Q: What is the starting design, and how does it sit on its target?

A: It is a 74-residue minibinder against a DJ-1/PfpI domain-containing protein from candidate-phyla bacteria. Nothing here was measured: all structures and effects on binding are computed.

Q: Here is the target, possibly one domain of the protein: MANKKILLMIAGQEFQPIEYGHTKKVLEDNDIEVVTGSNVSGQAYATDGSVVHVNMVIPEIDMDLFDGIFLIGGAGALKSLDNGDVYNLLRTAEHEDKPYGAICVSPRILARAGVLAGKRATGWDEDEKLASIFEEYDVDYIHEPVVVDGNVVTARGPKQAEEFGKAIVRIVK

And here is the starting binder: RPLLPPADFGGLDPELRAVFYAFYDRNRAAWLAFYEEYGDLPDDEYYRKYAALSEELHSDFDEYRDEFDAFFAQ

Structure prediction before any mutation:
């Protein structure tokens, strides 16, 4: 059987490079194919100026091609990925019983998409706004660095990038 | 520590390239110093310091907003 294929979503500007780089490395070291998706085509730029190639822009993305979808954080994620097109990808993954998740600020996007309702999750909360967002969208906020609930993985931030990736591997394989 | 290569702005208009290199060289240097100095802190303390630096550098990004928007309009 072919390797599992995972869509990692990054913002075109100001994605978190540790979250992306470490998650991608863990997945690839475990024979999982990674495809990078974004709101932009061509190149995306991290908070530290690092650049990566984007494999697919959002309109090109068909969830039938993927075994799961995971959102990378960074200051640009809420600006670029918190929208209806991304919500629809997440809802499709949930409906098809495919793994999904997010790290850093991006669990808020999952909450707004409605795909964390009734689930346990975590995320970036240094601005102290995560609890109210999770309450609004019926998410059980677990104050742990990484939370796995079934096939859903959420994580707090860049220090958890490797652990986030390992949790994805366990769910997908 | 970051696993990604540094940016290469060689294809930009020379005036914008100088702005982008100055901005991203400063940001890259700041993050490398941060990880070296604070990488082993307990999570809560690490994230407080991370948030402070991120806010400072994001404010610098807003200063060059028009230049970045022109570049990213492709």

Which parts meet?

A: The binder has an opening loop and two helices. The loop lies against target Tyr20, Tyr45 and Gly49. The second helix runs from the target's Arg156 to Gln160 loop, past its Trp124 and Glu14, to its Gln13 and Tyr45. Each step edits the parent, meaning the best binder so far.

Q: What does Leu4 to Val do in the opening loop?

A: Predicted binding is much weaker, and the parent stays. Leu4 nestles among target Phe15, Pro17, Tyr20, Ser50 and Val52. With the shorter, branched valine, the model cannot place the binder reliably, so the cause is unclear.

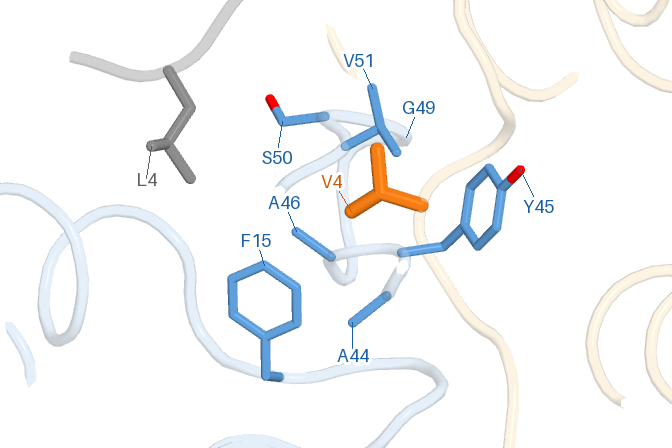
Leu4 to Val, overlaid on the parent's pose near target Phe15, Tyr45 and Ser50, with the old side chain gray, the new orange and target residues blue. Throughout, dashed lines are the polar contacts of just the one model drawn; some don't hold up in repeat predictions, and the text doesn't count them.

Q: And Arg48 to Gln, in the second helix?

A: The predicted effect is strongly negative, so the edit is dropped. Arg48 only grazes target Glu126, and the variant has no dependable pose. Losing a positive charge near that acid might matter, but so faint a contact explains little.

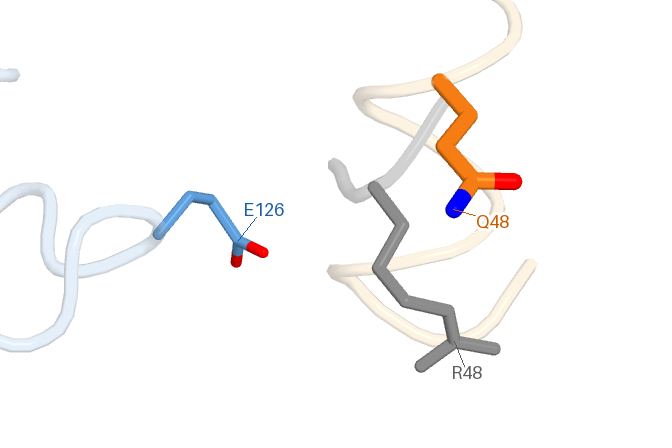
Arg48 to Gln beside target Glu126.

Q: How about Leu4 to Ser?

A: It is predicted to be neutral, and leucine stays. The small, polar serine gives up leucine's contacts, and neighboring Leu3 loses some packing, while binder Asp69 gains a hydrogen bond to target Gln13. Leucine's packing thus appears dispensable, and its loss alone cannot explain the valine result.

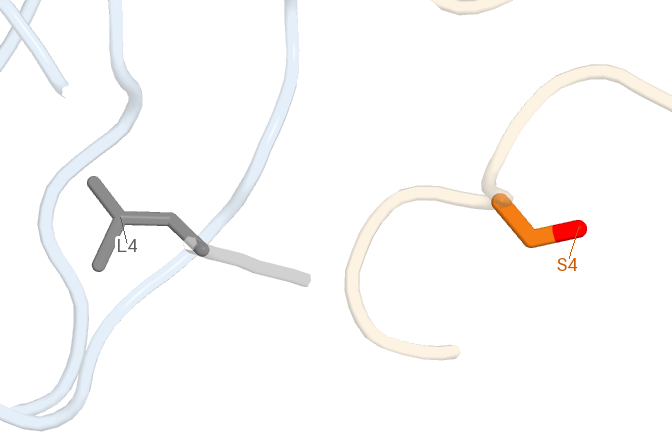
Leu4 to Ser, with the old binder overlaid on the new pose and no target residue near enough to draw.

Q: What of Pro6 to Ala, Gly10 to Ser and Tyr46 to Phe together?

A: The combination is predicted to be beneficial and becomes the parent. Position 6 still only brushes the target around Gly49, position 10 makes no lasting contact, and Phe46 rests on target Lys159 as tyrosine did. Binder Arg28 gains a hydrogen bond to target Ser50, while binder Tyr24 leaves target Asp48. No single edit can be credited.

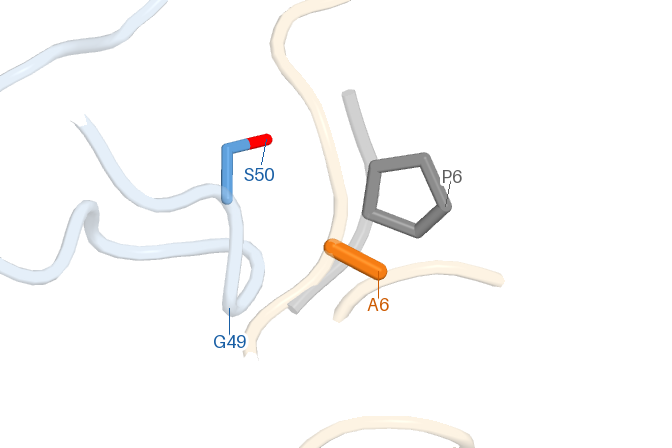
Pro6 to Ala near target Gly49 and Ser50.

Q: What happens with Ala7 to Pro in the opening loop?

A: The variant is less likely to bind, by the model, and is set aside. Proline keeps alanine's contact with target Tyr45 and adds target Val51, but the backbone hydrogen bond to target Gly49 disappears, as does binder Arg28's bond. Proline has no backbone NH to donate, which may explain the setback.

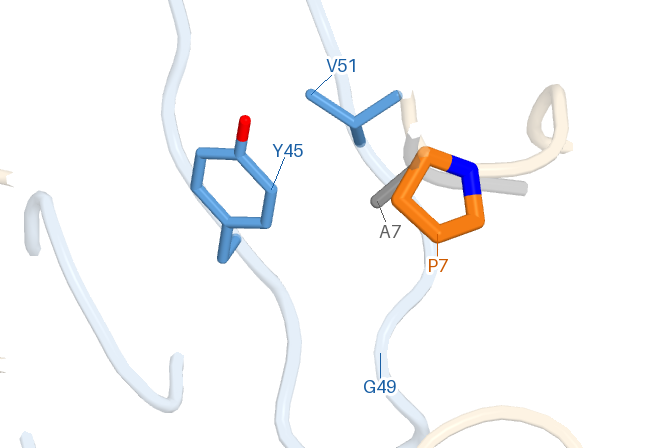
Ala7 to Pro among target Tyr45, Gly49 and Val51.

Q: And Phe72 to Gln, at the end of the second helix?

A: Predicted binding is stronger, and this becomes the parent. Phenylalanine lay against target Gln13 and Tyr45. Glutamine keeps those contacts, reaches target Val40, and hydrogen-bonds to target Gln13 and the backbone of target Gly12 and Gln43. Binder Asp69 also bonds to that Gln13. An amide probably satisfies polar groups that a ring could only cover.

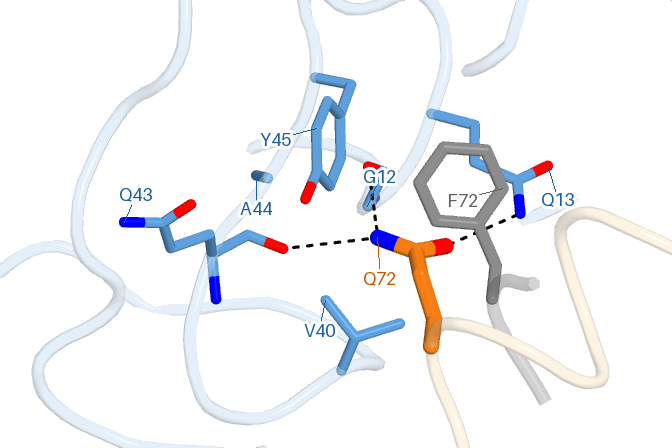
Phe72 to Gln among target Gly12, Gln13, Val40, Gln43 and Tyr45.

Q: How does His58 to Asp fare, midway along that helix?

A: The predicted effect is negligible, so histidine remains. His58 hydrogen-bonds to target Glu14 and touches target Ala75. Aspartate keeps the latter contact and forms a salt bridge with target Lys79, but puts a negative charge beside Glu14. Gain and cost may cancel.

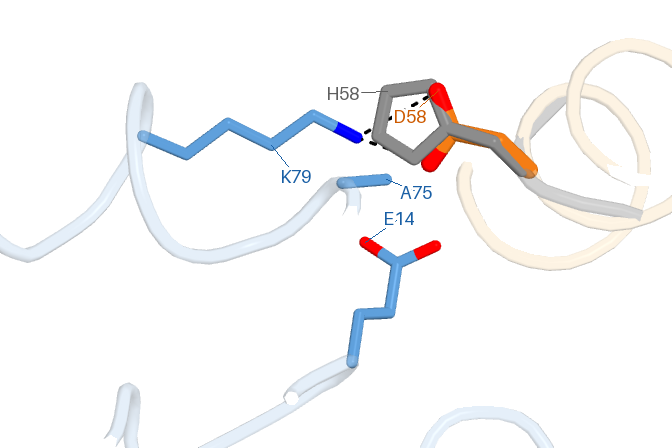
His58 to Asp near target Glu14, Ala75 and Lys79.

Q: What about Tyr47 to Leu, earlier in the same helix?

A: It is far inferior by the score and is discarded. Tyr47 lies against target Glu126 and Arg156 through Lys159, hydrogen-bonding to target Gln160 and the backbone of target Gly157 and Lys159. Leucine touches only Glu126 and Arg156, and binder Asp43 moves its salt bridge from Lys159 to Arg156. Leucine likely lacks both the reach and the hydroxyl this site needs.

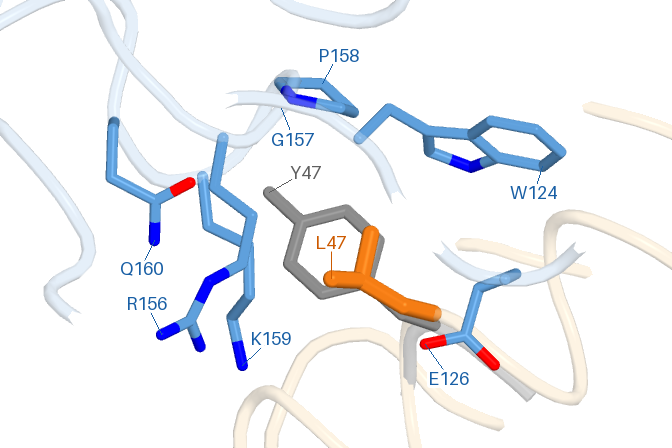
Tyr47 to Leu beside target Glu126 and the Arg156 to Gln160 loop.

Q: And Pro42 to Thr, Tyr47 to Gln and Phe61 to Leu at once?

A: The set is predicted to be strongly deleterious, leaving the parent in place. Gln47, though polar, makes none of tyrosine's hydrogen bonds. Thr42, between the helices, loses proline's faint contact with target Lys159, and Leu61 loses the ring's packing on target Gln13 and Glu14. Losing tyrosine is a plausible cause, but the edits cannot be separated.

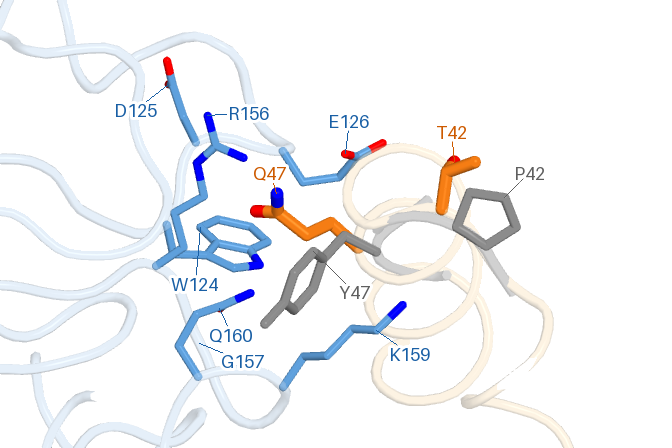
Tyr47 to Gln and Pro42 to Thr near target Trp124, Glu126, Arg156 and Lys159.

Q: What does Arg65 to Glu do, late in the second helix?

A: Predicted binding is about unchanged, and arginine is retained. Arg65 forms a salt bridge with target Glu14 but sits near the like-charged target Lys79. Glutamate pairs with Lys79 instead, apparently an even trade.

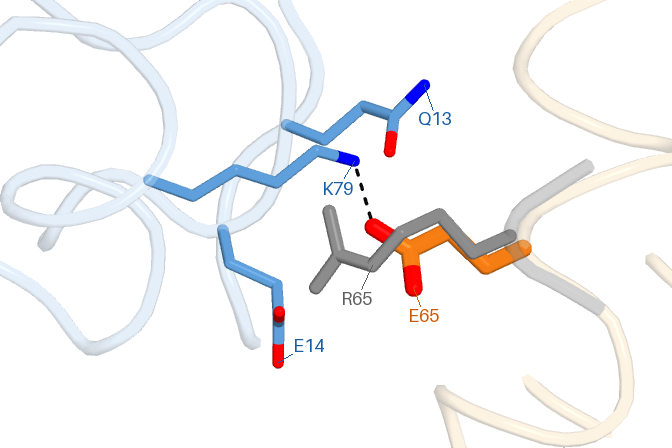
Arg65 to Glu near target Gln13, Glu14 and Lys79.

Q: How about Tyr47 to Met?

A: This variant is much less likely to bind, by the model, so tyrosine stays. Methionine settles against target Trp124 and Glu126, abandoning the loop that tyrosine hydrogen-bonds to, and binder Asp43 loses its salt bridge to target Lys159. A flexible hydrophobic chain seems no substitute for a hydroxyl-tipped ring.

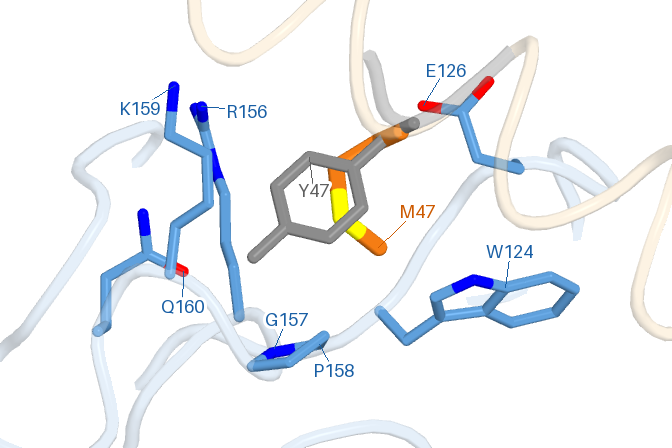
Tyr47 to Met near target Trp124, Glu126 and the Arg156 to Gln160 loop.

Q: And Phe68 to Arg, toward the second helix's end?

A: The edit is predicted to be highly deleterious and is not kept. In the parent, Phe68 presses against target Gln13 and Tyr45; with arginine, no trustworthy pose emerges. A flexible, charged chain may be unable to replace that flat packing surface.

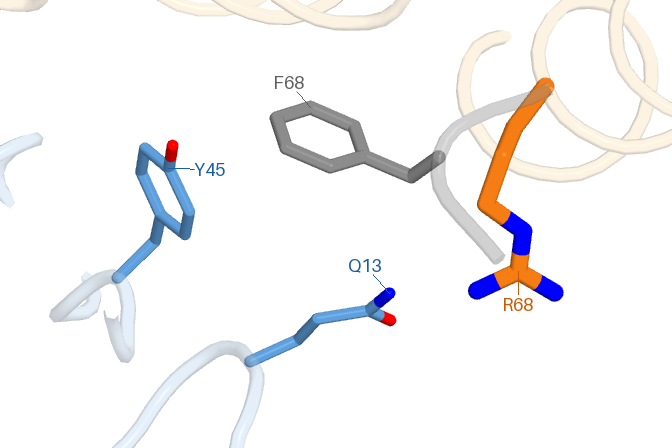
Phe68 to Arg, overlaid on the parent's pose beside target Gln13 and Tyr45.

Q: What of Asp43 to Glu, at that helix's start?

A: It is comparable by the score, so aspartate stays. The longer acid keeps the hydrogen bond to target Gln160 and forms its salt bridge with target Arg156 instead of Lys159. This basic patch seems to accept either.

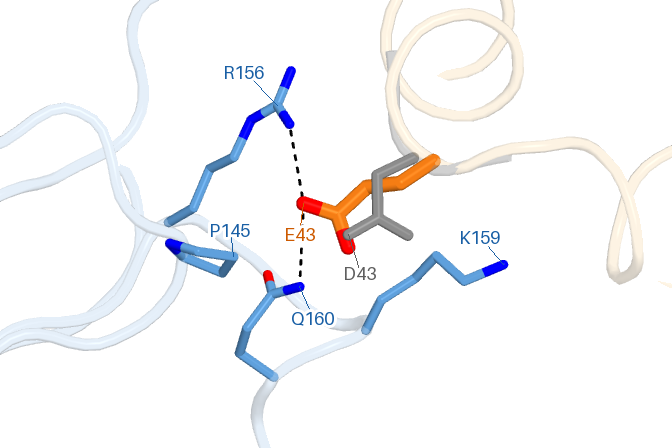
Asp43 to Glu near target Arg156, Lys159 and Gln160.

Q: How do Arg28 to Phe, Tyr47 to Ile and Asp69 to Ala fare together?

A: Predicted binding is far weaker, and the parent stands. There, Arg28 in the first helix skims target Asp48 and Gly49, Tyr47 holds the target's Lys159 loop, and Asp69 hydrogen-bonds to target Gln13. The variant cannot be positioned with confidence. This fits the other Tyr47 replacements, though any of the edits could contribute.

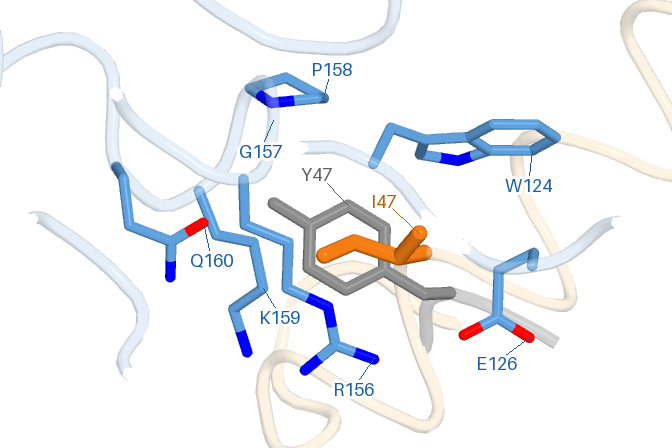
Tyr47 to Ile, overlaid on the parent's pose near target Trp124 and the Arg156 to Gln160 loop.

Q: And Phe9 to Leu in the opening loop?

A: The edit is predicted to be neutral and is not adopted. Leucine leans on target Tyr45 as phenylalanine did, although binder Phe71 loses its own contact there. Position 9 apparently does not require a ring.

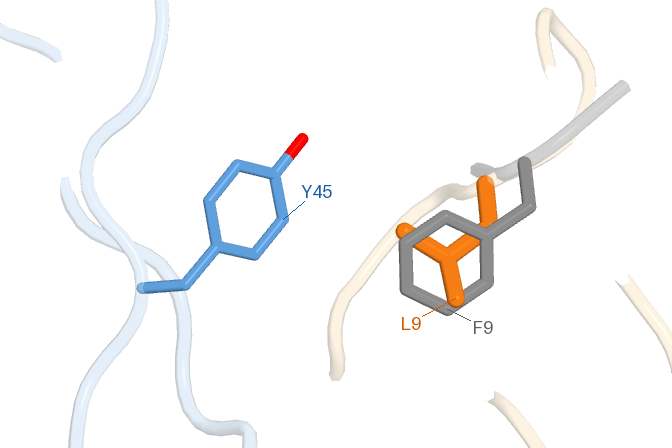
Phe9 to Leu beside target Tyr45.

Q: What does Pro5 to Gly do in the same loop?

A: The predicted effect is positive, and the edit is carried forward. Proline had no lasting target contact, whereas glycine makes a backbone-to-backbone hydrogen bond with target Val51. Its flexibility and free NH plausibly let the loop pair with that strand.

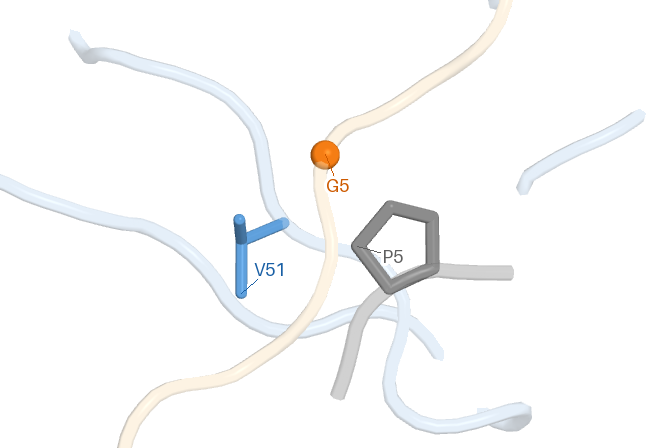
Pro5 to Gly beside target Val51, with the old binder overlaid on the new pose.

Q: Which design is best overall?

A: The one carrying Pro5 to Gly, Pro6 to Ala, Gly10 to Ser, Tyr46 to Phe and Phe72 to Gln. It is far superior to the start by the score, with a confidently modelled interface.

Its sequence is: RPLLGAADFSGLDPELRAVFYAFYDRNRAAWLAFYEEYGDLPDDEFYRKYAALSEELHSDFDEYRDEFDAFQAQ

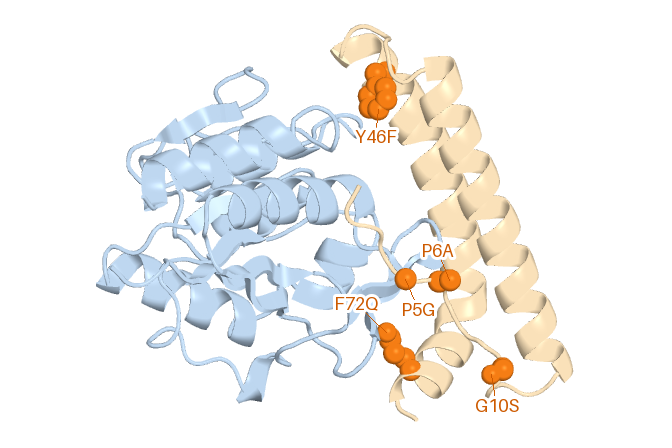
The final complex, with the target pale blue, the binder pale orange and side chains that differ from the start as orange spheres.

Q: What does this target want from a binder?

A: The predictions favor tyrosine at binder position 47, packing against and hydrogen-bonding to the target's Arg156 to Gln160 loop, with an acid nearby at 43. Around target Gln13 and Tyr45, they favor phenylalanine at 68 and glutamine's amide at 72. In the opening loop, they favor backbone available to bond with the target's Gly49 to Val51 stretch, with glycine at 5 and alanine at 7.

There is latitude at binder positions 58 and 65, where target Glu14 and Lys79 offer opposite charges, and at 9, where leucine also serves. The predictions argue against replacing Tyr47, and against proline at 7 or arginine at 68. Valine at 4 and glutamine at 48 are also disfavored, for reasons the contacts leave open.